# Designing a minibinder against a Yeosuana lipocalin

The site on this lipocalin family protein from Yeosuana sp. MJ-SS3 mixes nonpolar side chains with acids and bases, mostly on strands and loops. A binder has to cover the greasy surface while accommodating the charges around it. All structures and outcomes here are computed predictions, and none is measured.

Target sequence: MITKALNLKPKRVILLATLFMLVINCSKDDSLNNGKDDLSVQNLEKILGIWTFKASTTNGVADVILDPCRLLFNINFESTYASIQEYSGDNCSTIQSTSEDYSINRNTLKVGDFTAEIITLNTSTLIIKYNEGSDAKTELYLK

Starting binder, 63 residues: SSLAEKMAEEFLAILAIVFERLKKNGASDEDANKVVQILPYIYAKLTGGLELKNGRKPVFARR

The binder meets the target with two helices and a long C-terminal loop. Every substitution is in the binder, and each variant is compared with the parent sequence, the best design up to that point.

## 1. E9S + R62L

This variant ranks lower than the starting design. In helix 1, serine gives up Glu9's salt bridge to target Lys129, although binder Glu5 picks one up. In the loop, leucine trades Arg62's bridge to target Glu132 for contacts with Glu86, Gln96 and Thr98. Either lost charge may matter.

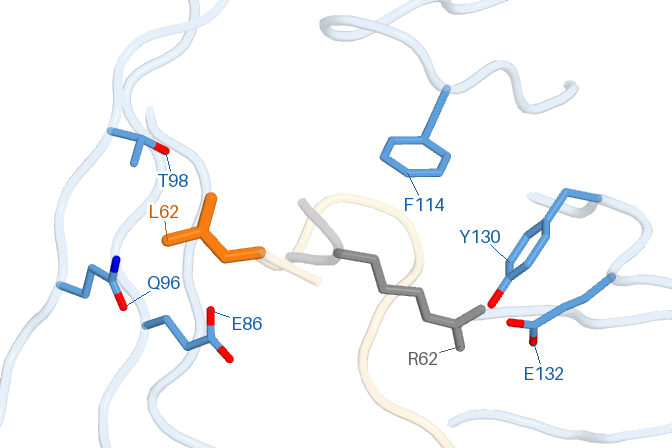
R62L near target Glu86, Gln96, Thr98 and Glu132, with the old side chain gray, the new one orange and target residues blue. Each close-up shows one of several predicted models, with close polar atoms joined by dashes; the text counts only contacts that most of the models share.

## 2. K53M + F60M

The pair is computed to be unfavorable. Binder Met53 rests on target Val64, but Met60 keeps no steady contact, whereas Phe60 sat among target Ile75, Leu109, Val111, Phe114 and Ile128. The pose shifts, possibly because flexible methionine anchors the loop poorly.

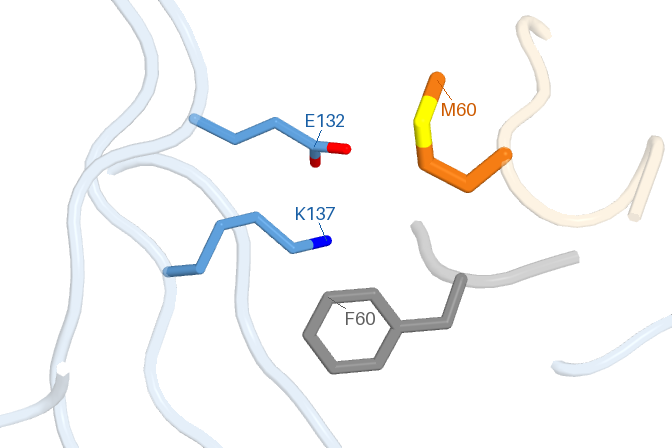
F60M with target Glu132 and Lys137, the old binder overlaid on the new pose.

## 3. L12I + F19V

A much weaker binder is expected. No reliable pose emerges. In the parent's first helix, Leu12 lies against target Thr57, Ile127 and Leu140, and Phe19 against Lys54 and Leu142. The β-branched replacements may fit these surfaces, or the helix, less well.

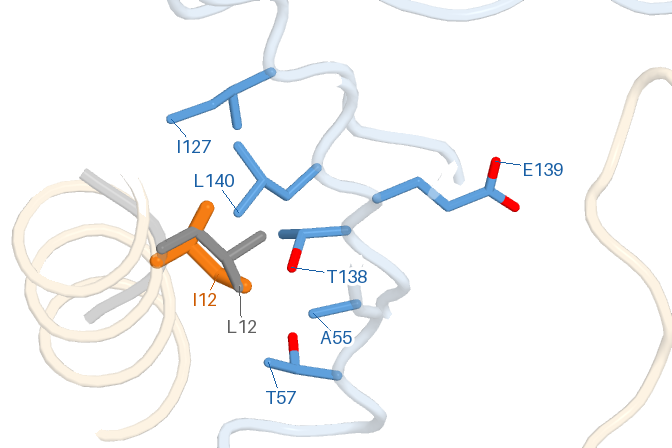
L12I with target Thr57, Ile127 and Leu140.

## 4. A61E + R63M

These substitutions at the loop's end rank lower. Binder Ala61's contact with target Phe73 and Arg63's with Thr98 give way to glancing ones. Binder Arg56 also loses its bridge to target Glu132, which the new glutamate may repel.

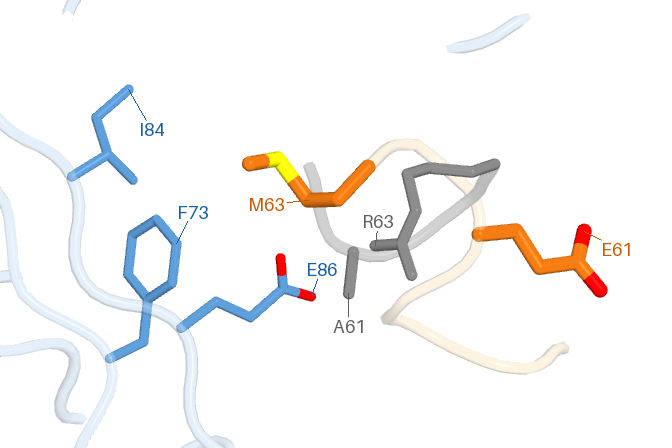
R63M and A61E with target Phe73, Ile84 and Glu86, the old binder overlaid on the new pose.

## 5. A4V + E5T + L12F

This helix 1 variant is computed to be unfavorable. Binder Val4 settles against target Asn59 and Gly60, and Phe12 extends to Ala55 and Ser56. However, Thr5 leaves target Ala136, and binder Glu9 and Ala16 lose target Lys129 and Thr125. The extra bulk may disturb the helix's seating.

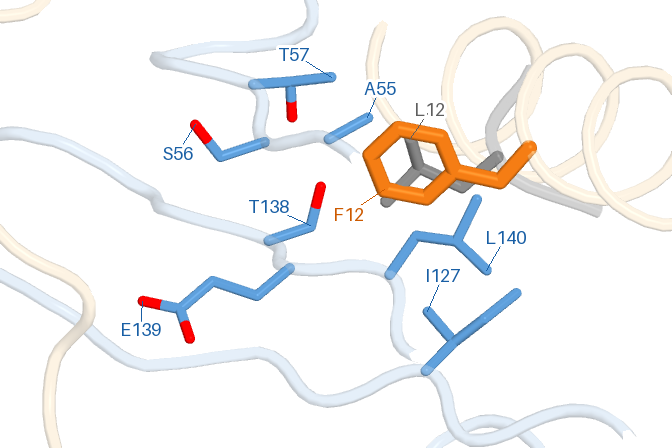
L12F with target Ala55, Ser56, Thr57 and Ile127.

## 6. D29E + N54D + R56K

The combination is expected to be a stronger binder and becomes the parent sequence. In the loop, Asp54 adds a salt bridge to target Arg70 and a hydrogen bond to the Leu66 backbone. Lys56 gives up arginine's bridges to target Glu132 and Asp135, while Glu29 in helix 2 only grazes target Lys54. The new pairing with Arg70 is a plausible cause, though it is not isolated.

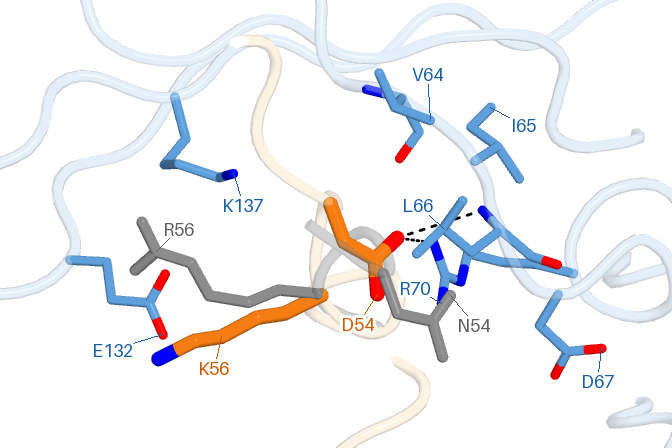
R56K and N54D with target Leu66, Arg70 and Glu132.

## 7. V59A + F60L

Together these rank lower than the new parent. Binder Ala59 keeps its backbone hydrogen bond to target Glu139 but no longer packs against it. Leu60 gains target Ile84 while losing Leu109 and Ile128. Shrinking both neighbors may leave the loop too loosely fitted.

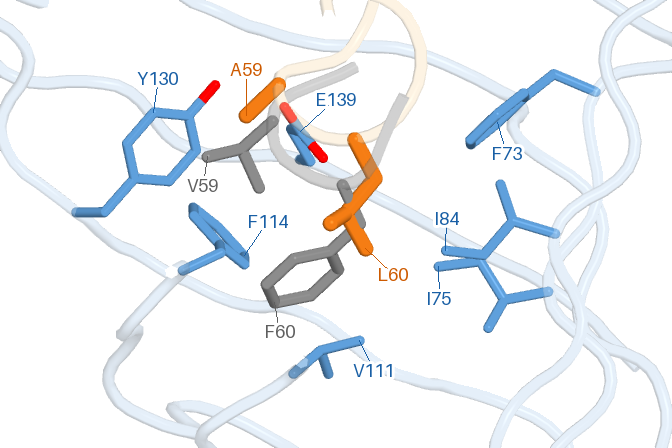
F60L and V59A with target Ile75, Ile84, Phe114 and Glu139.

## 8. E10P + K34R + F60L

This variant is computed to be strongly unfavorable. Binder positions 10 and 34 make no steady target contact before or after, and Leu60 sits as in variant 7. Proline lacks a backbone NH and may distort helix 1, whose Ala8 and Leu15 lose target Gly60 and Leu140.

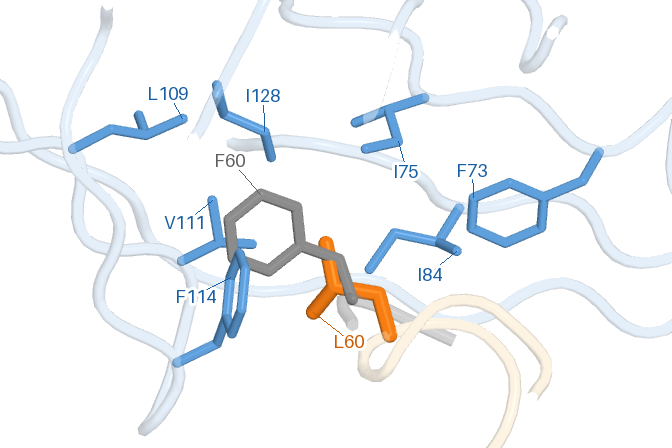
F60L with target Ile75, Ile84, Val111 and Phe114.

## 9. Q37Y + P58Y + V59F

The three aromatic substitutions rank far lower. Binder Tyr37 in helix 2 gains target Ile65, and Phe59 stays on Phe114 and Tyr130. Tyr58, however, loses proline's contacts with target Phe53 and Phe73, and binder Tyr43 leaves target Gly60 and Ala62. The loop may need proline's compact, rigid shape.

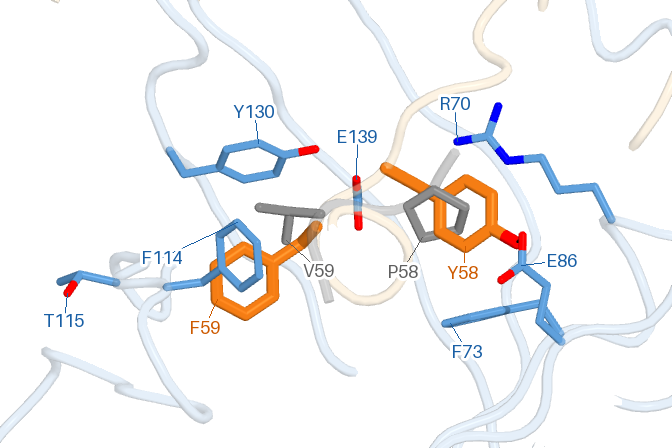
V59F and P58Y with target Arg70, Phe73, Phe114 and Tyr130.

## 10. E10P + I38T

A weaker binder is expected from this pair. Neither helical position steadily touches the target, before or after, so contacts do not explain the result. Proline in helix 1 is again a suspect, as is threonine's effect on the binder's own fold.

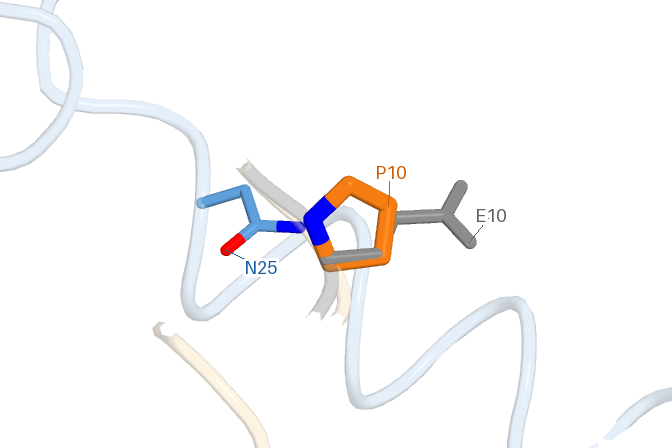
E10P with target Asn25.

## 11. N33D + K53S + K56E

The set is computed to be unfavorable. Binder Asp33 turns a hydrogen bond with target Lys54 into a salt bridge. In the loop, Ser53 loses the backbone hydrogen bond to target Val64, and Glu56 sits close to target Glu132, where repulsion may outweigh the gain.

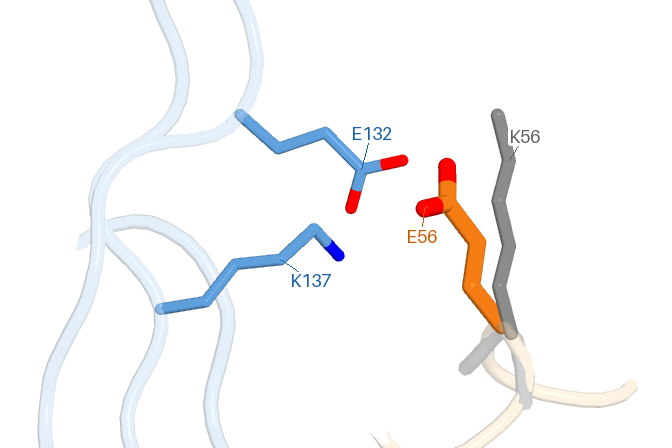
K56E with target Glu132 and Lys137.

## 12. S1T + A13Q + K57R

This variant ranks about level with the parent, which is kept. Binder Arg57 preserves lysine's salt bridge to target Glu86, suggesting that either base serves. Gln13 in helix 1 adds contacts with target Thr120 and Ile127 without net benefit, and Thr1 has no steady partner.

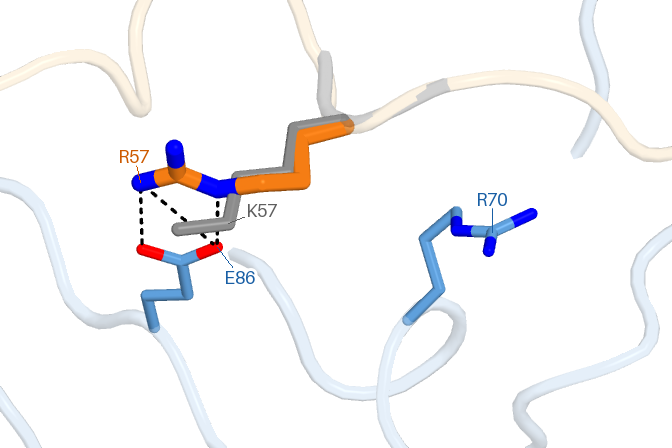
K57R with target Arg70 and Glu86.

## 13. A16E + A44E + P58A

The variant is expected to be a far weaker binder. Its placement on the target is uncertain. The parent's helical Ala16 and Ala44 lie against target Thr125 and Ala62, where there may be little room for glutamate. The loop also loses the proline that met target Phe53 and Phe73.

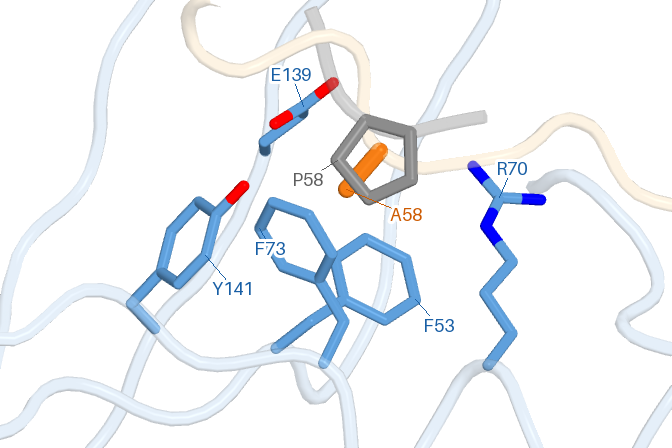
P58A with target Phe53, Arg70 and Phe73.

## 14. L12I + Y41R + K56W

These substitutions rank much lower. Binder Ile12 loses leucine's contacts with target Thr138 and Glu139, and Arg41 only brushes Val64. Trp56 reaches target Phe53, Ser56 and Lys137, but binder Asp54 loses target Arg70 and the Leu66 backbone hydrogen bond. The bulky indole may displace that part of the loop.

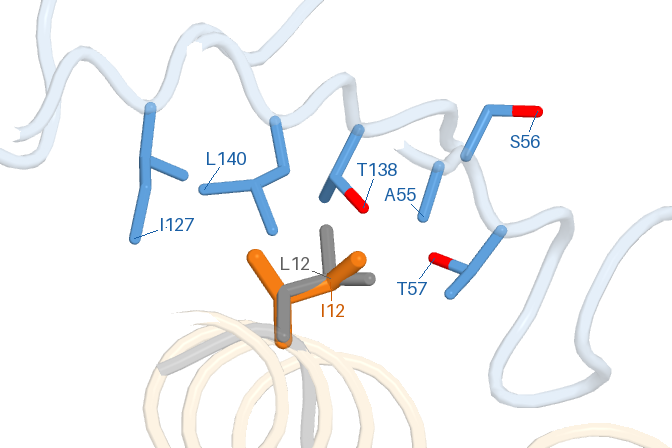
L12I with target Thr57, Ile127, Thr138 and Leu140, the old binder overlaid on the new pose.

## 15. P40S + F60L

This pair is computed to be favorable and is carried forward as the parent sequence. Binder Ser40, like proline, hardly touches the target, and Leu60 packs as in variant 7. Binder Asn33 gains target Leu71 and Gln37 bonds to the target Lys54 backbone, while hydrogen bonds to target Gly60 and Glu139 disappear. Removing proline may relax helix 2. Since F60L also appears in lower-ranked variants, it cannot be credited alone.

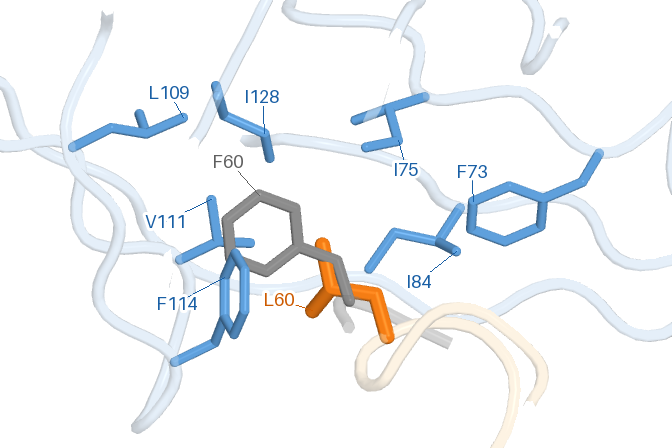
F60L with target Ile75, Ile84, Val111 and Phe114.

## 16. E9K + G55E

The variant ranks lower. Binder Lys9 still touches target Ile119 but cannot pair with Lys129. Glu55 loses glycine's backbone hydrogen bonds to target Val64 and Arg70, perhaps because the loop needs a conformation that glycine adopts more easily.

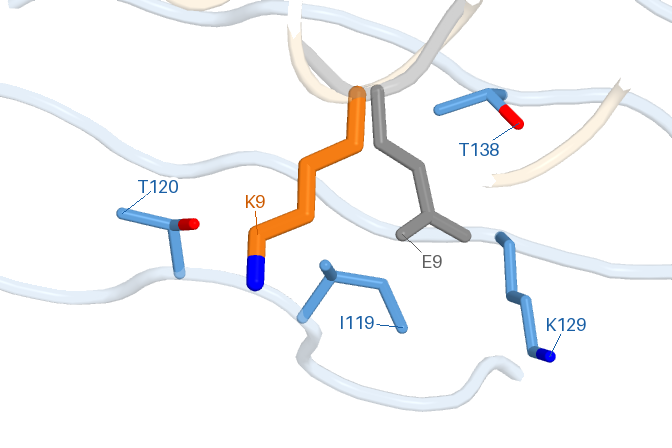
E9K with target Ile119 and Lys129.

## 17. V59A + L60F

The pair is computed to be roughly neutral, and the parent stays. Binder Ala59 loses contact with target Glu132, while Phe60 additionally reaches Phe73, Ile128 and Tyr141. Read alongside variant 7, this suggests that a larger residue at 60 can offset a smaller one at 59.

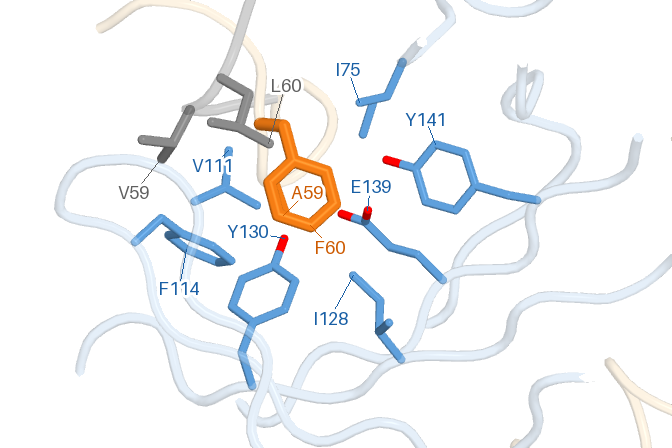
L60F and V59A with target Phe114, Ile128, Tyr130 and Tyr141.

## 18. F11D + E20D + R62E

A much weaker binder is expected here. The complex has no dependable pose. Binder Phe11 and Glu20 only skim the target in the parent, so the aspartates may harm helix 1 itself. R62E puts an acid where a base paired with target Glu132.

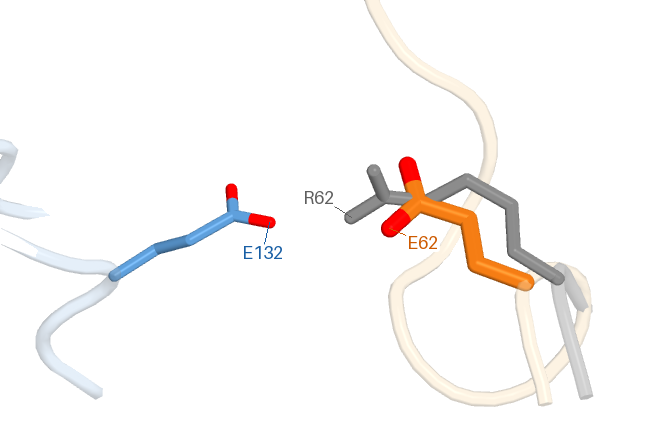
R62E with target Glu132.

## The resulting design

The best design is variant 15, which carries D29E + P40S + N54D + R56K + F60L. It ranks far higher than the start, with a confidently predicted interface.

Final sequence: SSLAEKMAEEFLAILAIVFERLKKNGASEEDANKVVQILSYIYAKLTGGLELKDGKKPVLARR

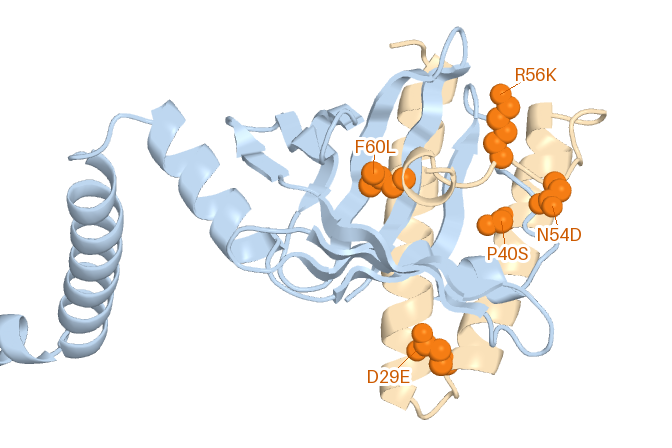
The final complex, with the target pale blue, the binder pale orange and side chains that differ from the start as orange spheres.

## What this target wants

Substitutions were always combined, so these preferences are inferences. On the binder's helices, the predictions favor Leu12 against target Thr57, Ile127 and Leu140, Phe19 against Lys54 and Leu142, and small residues at 16 and 44. In its loop they favor Gly55 for backbone hydrogen bonds, Pro58 against target Phe53 and Phe73, and nonpolar residues at 59 and 60 beside target Phe114. Valine with leucine, or alanine with phenylalanine, suits that pair.

The favored designs also match the surrounding charges. Binder acids at 5 and 9 meet target Lys129, Glu29 meets target Lys54, and Asp54 meets target Arg70. Binder bases at 57 and 62 meet target Glu86 and Glu132.

The predictions argue against acids near target Glu132, proline within helix 1, isoleucine or phenylalanine at binder position 12, and shrinking both 59 and 60. They do not reward added bulk merely for touching more of the target.